# Fitting a nanobody to the strand and helix face of a SPOR domain

## The surface under the nanobody

The binder in this run covers a face of its target built from neighboring β-strands and one end of a helix. The target is a SPOR domain-containing protein from Cyanobacteriota, and the sequence shown may be one domain of it. SPOR domains are best known for binding peptidoglycan in the bacterial cell wall.

Target sequence: MFSPVYSLRSGDSFMVPTGLVFVRFAEGVPAESHQDAIEQAGYKINEIPPYAPHAAWVYAQSGEIADALSQLSKLEAIPDVENVEPQMLMQRSHR

The binder is a nanobody, a single antibody domain that makes contact mainly through three loops, CDR1 to CDR3. Residues are numbered straight along each chain, not by an antibody scheme.

Starting nanobody: QVQLVESGGGLVQPGRSLRLSCAASGYSISLYRSAWYRQAPGKQRELVASILVAGITKYADSVKGRFTISRDNGKNTVYLQMNSLKPEDTAVYYCNVGENEYWGQGTQVTVSS

Modelled complex:
Amino acid sequence: MFSPVYSLRSGDSFMVPTGLVFVRFAEGVPAESHQDAIEQAGYKINEIPPYAPHAAWVYAQSGEIADALSQLSKLEAIPDVENVEPQMLMQRSHR
Amino acid sequence: QVQLVESGGGLVQPGRSLRLSCAASGYSISLYRSAWYRQAPGKQRELVASILVAGITKYADSVKGRFTISRDNGKNTVYLQMNSLKPEDTAVYYCNVGENEYWGQGTQVTVSS
């Protein structure tokens, strides 16, 4: 699995997607209760953080990072979703 | 380094409009939730509006139908159009990008006769 490199910023820094996407539901709504909707959107739950049971890290069922980034609107359409955020690592070009 | 700079606040009469801008530098806003919060004196900061990465918008009940959040990814800027302003909209307005990660310094909006 390869991560595409994106230049999402001006200057000498750029962001590299990992393929994980953070999904946060409304407070009090367990992410597990929307597991079927996440799967219908084309994703799978990777992890539900114990400190935030209303959130989940998800990944595209295809395993492709490009699919995880291109289908974010399907996650945003799930009831009770308040944020959807792809995980990005900052990569500096200076040393 | 990441910066968010709000502008567009001011003193206006009730019923008038203002447009707030939040220009981001140091990273692209295109992959993050953007939001406007406000805080009136003696009150807790509250979410006013948010726009998600793929464009879904959400609003506090007190501003629905009057305020519109929007984003221009090419200018790396998020906006809040505030119509039909009321005295209860008086507050410092803050731009937020990410999961509460980056914040502007705030811009004052005062709605008074």

The poses and outcomes described here were all computed from predicted interfaces, and none has been measured.

The target's helix offers Leu72, Ser73 and Glu76, and its strands offer Leu8, Arg24, Val81, Glu82, Asn83, Glu85 and Met88. The site is therefore a mix of greasy patches, several acids and one prominent base. In the starting model, CDR2 lies along the helix and the adjoining strand, CDR1 reaches toward Leu8, Met88 and Glu85, and CDR3 places an acid beside Arg24. Each step below altered the running best, the most favored design up to that point.

## CDR2 and its neighbors along Glu76 to Asn83

The first step was Ala54Gly, in CDR2. The variant was predicted to bind worse, so the starting design remained the running best. Ala54 had rested against the target's Leu72, Ser73 and Glu76, and its backbone hydrogen-bonded to Glu76. The model offered no reliable placement for Gly54. Glycine has no side chain to fill that space, which may be part of the cost.

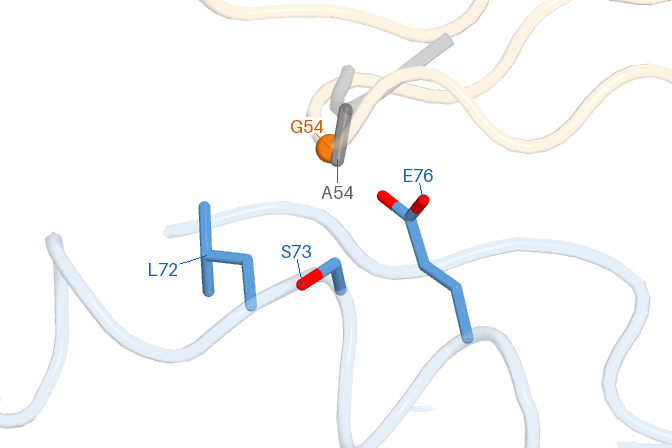
Close-up of Ala54Gly, with the old side chain in gray, the new one in orange, and the target's Leu72, Ser73 and Glu76 in blue. Throughout, dashed lines are the polar contacts of just the one model drawn; the text follows the consensus of the predictions, so the two can differ.

Arg33Leu, in CDR1, came next. The calculation strongly disfavored it, and the running best was unchanged. Arg33 had lain against the target's Asn83, although it also sat near Arg24, a base like itself. Removing that clash of charges did not help in the model, and Leu33 had no dependable pose. Leucine cannot offer Asn83 a polar partner, a plausible reason for the drop.

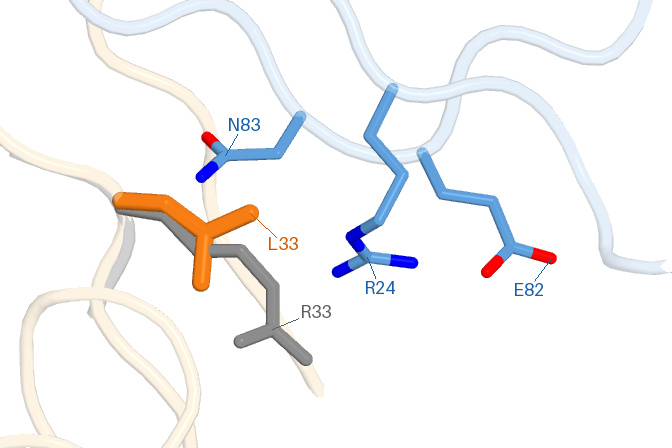
Close-up of Arg33Leu, the variant laid onto the earlier design's pose, with the target's Arg24, Glu82 and Asn83.

The following step was Lys58Tyr, at the far end of CDR2. By the model, this variant was far less likely to bind, and it was set aside. The side chain of Lys58 had hydrogen-bonded to the backbone of the target's Val81. No trustworthy position emerged for Tyr58. Its rigid ring is a poor stand-in for a long, flexible, charged chain, which probably matters here.

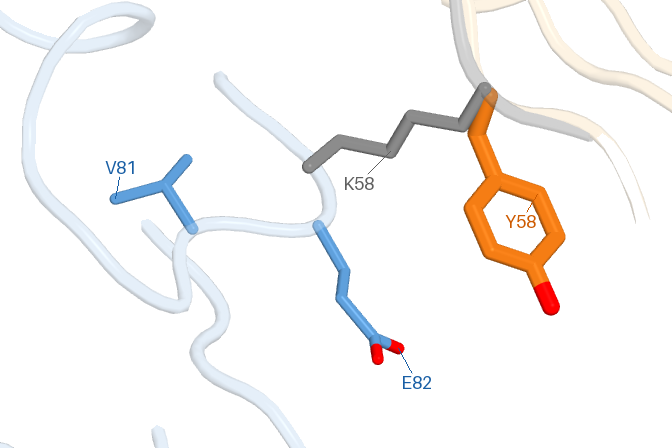
Close-up of Lys58Tyr, the variant laid onto the earlier design's pose, with the target's Val81 and Glu82.

Leu52Trp, in CDR2, was tried next. The modelled interface deteriorated badly, and the running best stood. Leu52 had nestled against the target's Glu76, Glu82 and Asn83, where helix and strand come together. The prediction left Trp52 without a clear location. Tryptophan is much larger than leucine, so crowding is a reasonable suspicion.

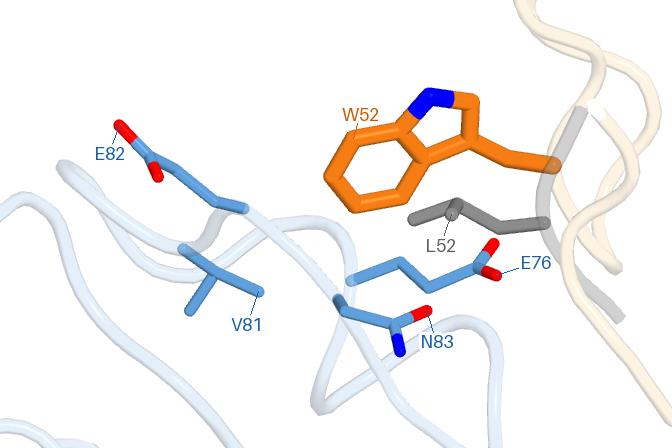
Close-up of Leu52Trp, with the target's Glu76, Val81, Glu82 and Asn83.

Gly98Ile then changed CDR3. It was predicted to bind far worse and was not kept. Gly98 had made only marginal contact with the target's Glu85, so the lost contact does not explain so large a drop. Ile98 could not be placed with confidence. Isoleucine is bulkier and less flexible than glycine, and the loop may not tolerate that.

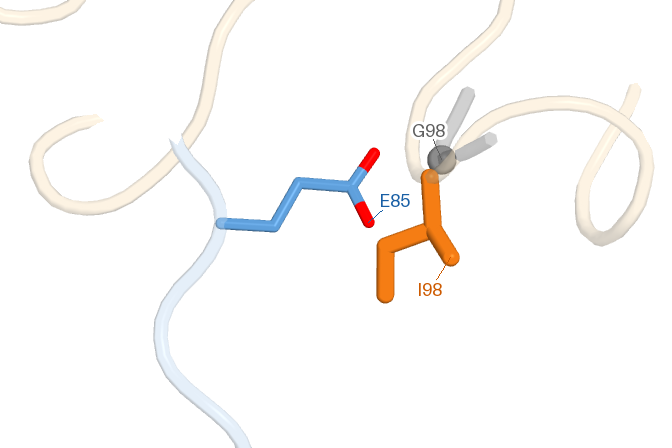
Close-up of Gly98Ile, with the target's Glu85.

The next step returned to the lysine of CDR2 with Lys58Asn. The calculation disfavored this mutation too, though less severely than tyrosine, and the running best held. The interaction at stake was the same side-chain hydrogen bond to the backbone of Val81. Asn58 had no reliable pose. Asparagine is polar but shorter and uncharged, so polarity alone seems not to replace lysine.

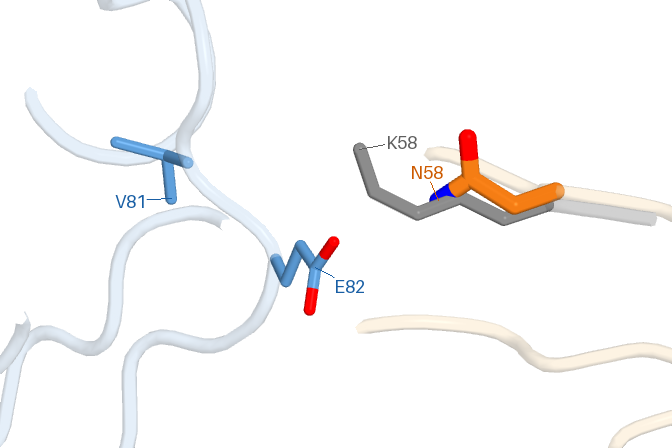
Close-up of Lys58Asn, with the target's Val81 and Glu82.

Leu52Pro was the following mutation. By the model it was much less likely to bind, and it was dropped. Leu52's contacts with Glu76, Glu82 and Asn83 could not be traced in the variant, whose pose was uncertain. Proline restricts the backbone and has a smaller side chain, and either property could be unwelcome here.

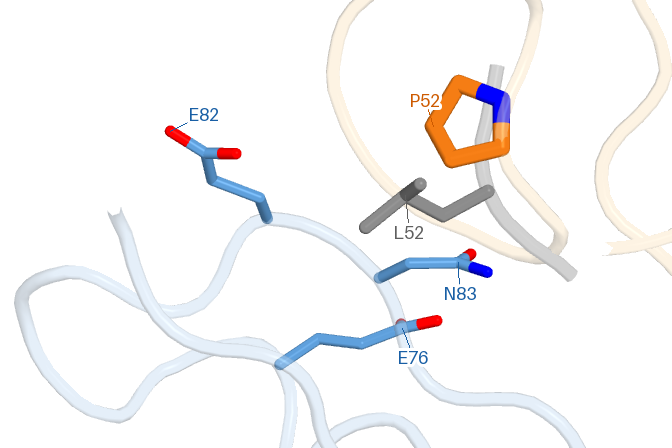
Close-up of Leu52Pro, with the target's Glu76, Glu82 and Asn83.

## CDR1 and CDR2 altered together

Three mutations were then made at once: Tyr27Gly/Ser28Val/Ala54Lys. The combination was predicted to bind far worse, and the running best did not change. Tyr27 had only grazed the target's Arg9, Ser28 had touched Leu8, and Ala54 had sat against Leu72, Ser73 and Glu76. None of the three new residues was placed convincingly. Lysine is far larger than alanine, but the trio was not separated, so the blame cannot be assigned.

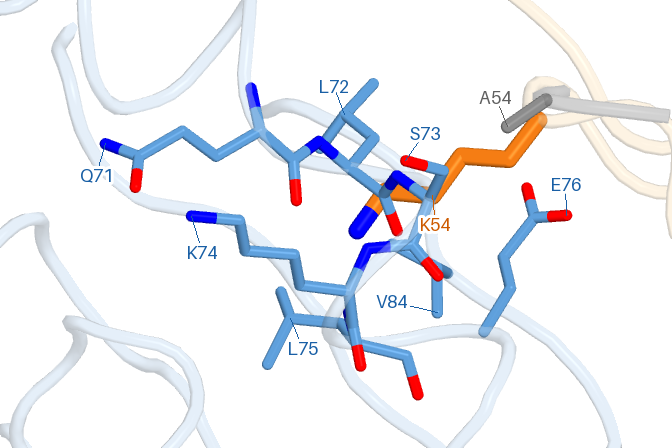
Close-up of Ala54Lys, the variant laid onto the earlier design's pose, with the target's Gln71, Leu72, Ser73, Lys74, Leu75, Glu76 and Val84.

Another triple followed, all in CDR1: Tyr27Asn/Leu31Ser/Arg33Gln. The modelled interface deteriorated sharply, and the variant was rejected. Leu31 had covered the target's Leu8 and Met88, and Arg33 had lain against Asn83. Neither contact could be followed into a credible new pose. Serine gives up leucine's greasy surface and glutamine gives up arginine's charge, but their separate effects remain unknown.

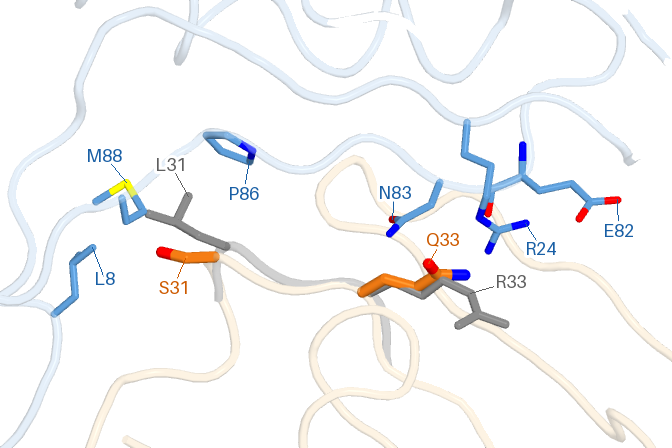
Close-up of Arg33Gln and Leu31Ser, the variant laid onto the earlier design's pose, with the target's Leu8, Arg24, Glu82, Asn83, Pro86 and Met88.

## The CDR3 acid beside Arg24, and Leu52 once more

The next step was Glu99Asp, in CDR3. The modelled interface improved, and Asp99 was carried forward in a new running best. Glu99 had formed a salt bridge with the target's Arg24 and a hydrogen bond to Asn83, but it also sat close to Glu85, an acid like itself. Asp99 kept the salt bridge, the hydrogen bond and the contact with Asn83, while losing its packing against Phe22 and Arg24. The crowding with Glu85 was gone, so the shorter acid may gain by easing repulsion.

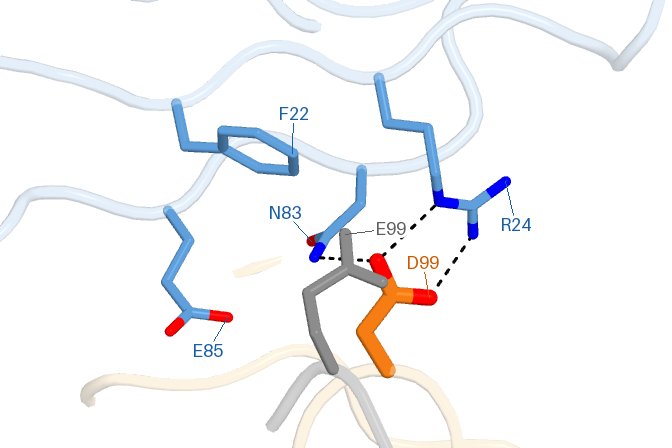
Close-up of Glu99Asp, with the target's Phe22, Arg24, Asn83 and Glu85.

With Asp99 in place, Leu52His was tested. The calculation strongly disfavored it, and the running best stayed as it was. Leu52 still lay against Glu76, Glu82 and Asn83, whereas His52 had no well-defined pose. Histidine is a polar ring, a different character from leucine's flexible, greasy chain, and this probably counts against it.

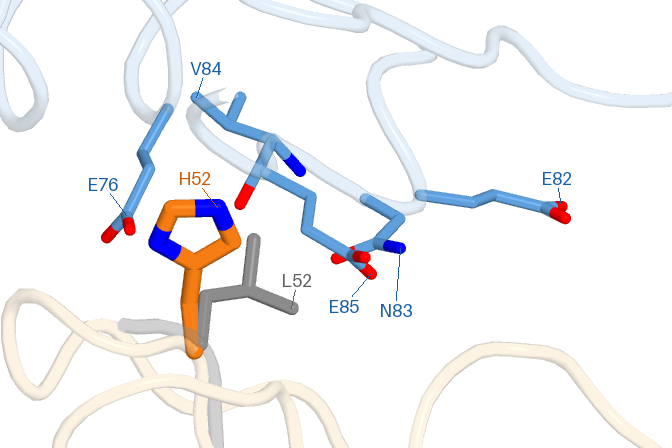
Close-up of Leu52His, the variant laid onto the earlier design's pose, with the target's Glu76, Glu82, Asn83, Val84 and Glu85.

Leu52Ile made a subtler change at the same position. It too was predicted to bind far worse and was discarded. The same three target contacts were at stake, and again the new residue had no dependable placement. Isoleucine matches leucine in size and greasiness but branches closer to the backbone, which suggests that shape matters here as well as hydrophobicity.

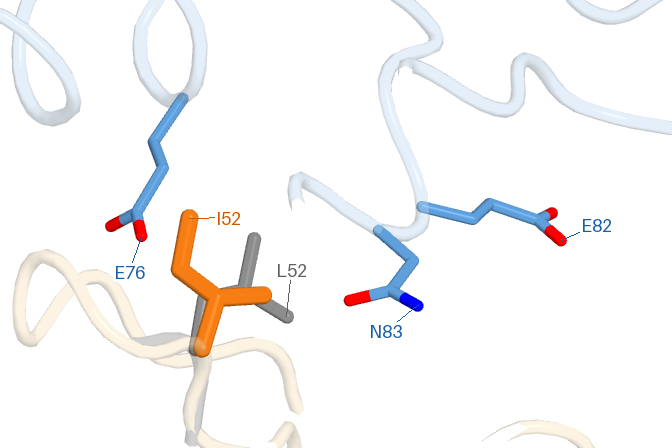
Close-up of Leu52Ile, the variant laid onto the earlier design's pose, with the target's Glu76, Glu82 and Asn83.

## CDR1 between Leu72, Glu85 and Met88

The next step combined Leu31Phe/Tyr32Lys/Val53Ala. By the model this variant was more likely to bind, and all three mutations entered the running best. Leu31, which touched Met15 in the preceding pose, gave way to a phenylalanine resting against the target's Leu72, Pro86 and Met88. Lys32 kept Tyr32's contact with Glu85 and added a salt bridge to it. Ala53 preserved Val53's backbone hydrogen bond to Glu76. More greasy contact and a new pairing of opposite charges could both contribute, but this step cannot divide the credit.

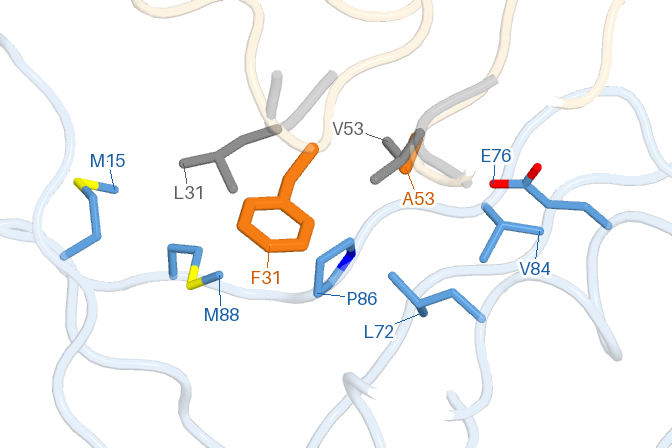
Close-up of Leu31Phe and Val53Ala, with the target's Met15, Leu72, Glu76, Val84, Pro86 and Met88.

Lys32Tyr then restored the starting residue at one of those positions, leaving Phe31 and Ala53 in place. It was predicted to bind worse, so Lys32 was retained. Tyr32 still lay against the target's Glu85 but lacked the salt bridge, and Phe31 lost its contact with Leu72. This isolates a predicted benefit of lysine in this setting, probably from its positive charge beside an acid.

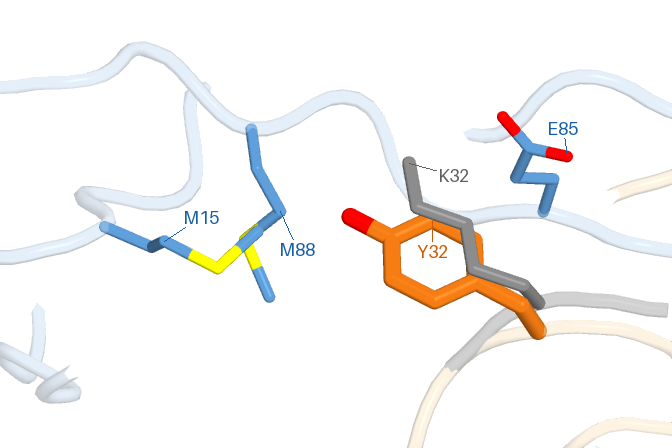
Close-up of Lys32Tyr, with the target's Met15, Glu85 and Met88.

## The CDR2 backbone at Glu76, and Arg33 revisited

Ile56Thr, in CDR2, was the following mutation. The calculation favored it, and Thr56 joined the running best. Ile56 had rested against the target's Glu76 and hydrogen-bonded to it through its backbone. Thr56 kept both interactions and added a second hydrogen bond to Glu76. Threonine's polar hydroxyl suits an acidic neighbor better than a purely greasy chain does, a likely source of the gain.

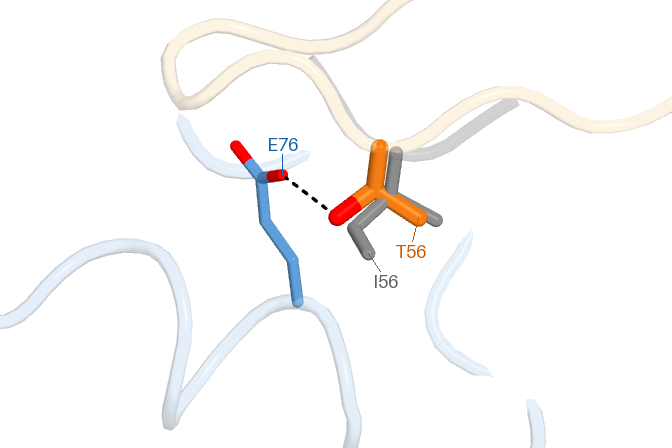
Close-up of Ile56Thr, with the target's Glu76.

Arg33His returned to CDR1. The modelled interface deteriorated, and Arg33 stayed. His33 still touched the target's Asn83 and was no longer listed as a like charge near Arg24, yet Leu52 lost its own contact with Asn83. Histidine is shorter than arginine and may support this region less well, though the contacts explain the result only in part.

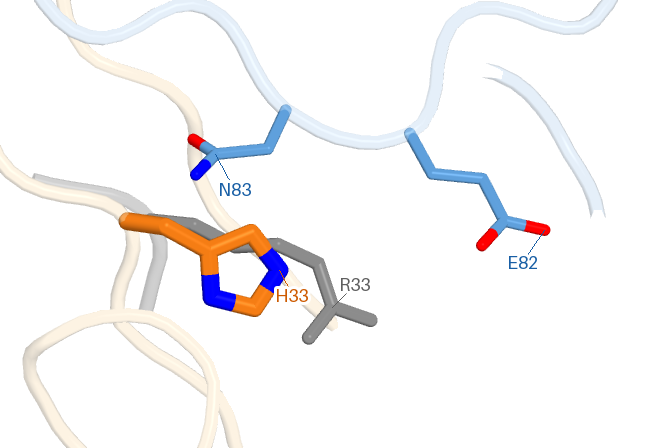
Close-up of Arg33His, with the target's Glu82 and Asn83.

The overall best design therefore carries Leu31Phe/Tyr32Lys/Val53Ala/Ile56Thr/Glu99Asp, and it is predicted to bind far better than the starting nanobody.

Final nanobody: QVQLVESGGGLVQPGRSLRLSCAASGYSISFKRSAWYRQAPGKQRELVASILAAGTTKYADSVKGRFTISRDNGKNTVYLQMNSLKPEDTAVYYCNVGDNEYWGQGTQVTVSS

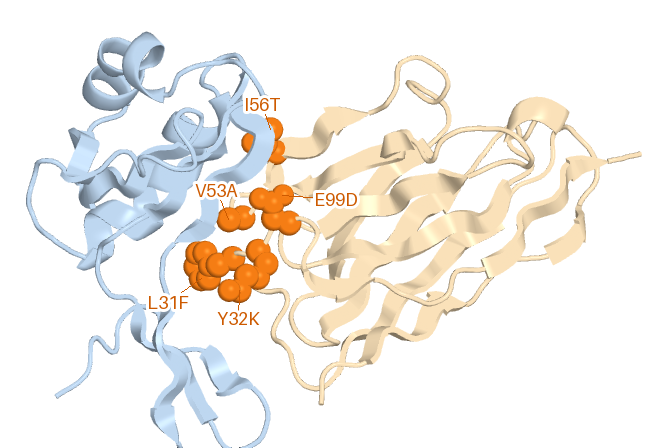
The whole final complex, with the target in pale blue, the binder in pale orange, and the side chains that differ from the start as orange spheres.

## What this target wants from a binder

The predictions favor a CDR2 that fits closely against Glu76 and the strand beside it. Position 52 wants leucine: tryptophan, proline, histidine and even isoleucine all fared far worse. Position 54 favors alanine over glycine, and lysine appeared there only in a failing combination. At position 56, threonine can add a hydrogen bond to Glu76 beyond the one its backbone makes. Position 58 favors lysine, whose side chain reaches the backbone of Val81; neither tyrosine nor asparagine replaced it.

In CDR1, position 32 favors a positive charge near Glu85. The final model lists contact there but no salt bridge, so that pairing may not be constant. Phenylalanine at 31 lies against Tyr6, Leu72, Pro86 and Met88 in the final pose, a sensible greasy match, but neither it nor Ala53 was tested alone. Arginine is preferred at 33 despite its closeness to Arg24: leucine and histidine were each worse, and glutamine was tried only alongside other changes.

In CDR3, a short acid at 99 is favored, able to pair with Arg24 and Asn83 without crowding Glu85. Glycine at 98 is best left alone, judging from the one replacement tried. Overall, the model favors charges set opposite their partners and close-fitting side chains, and it penalizes swaps that match size or polarity but not shape or reach.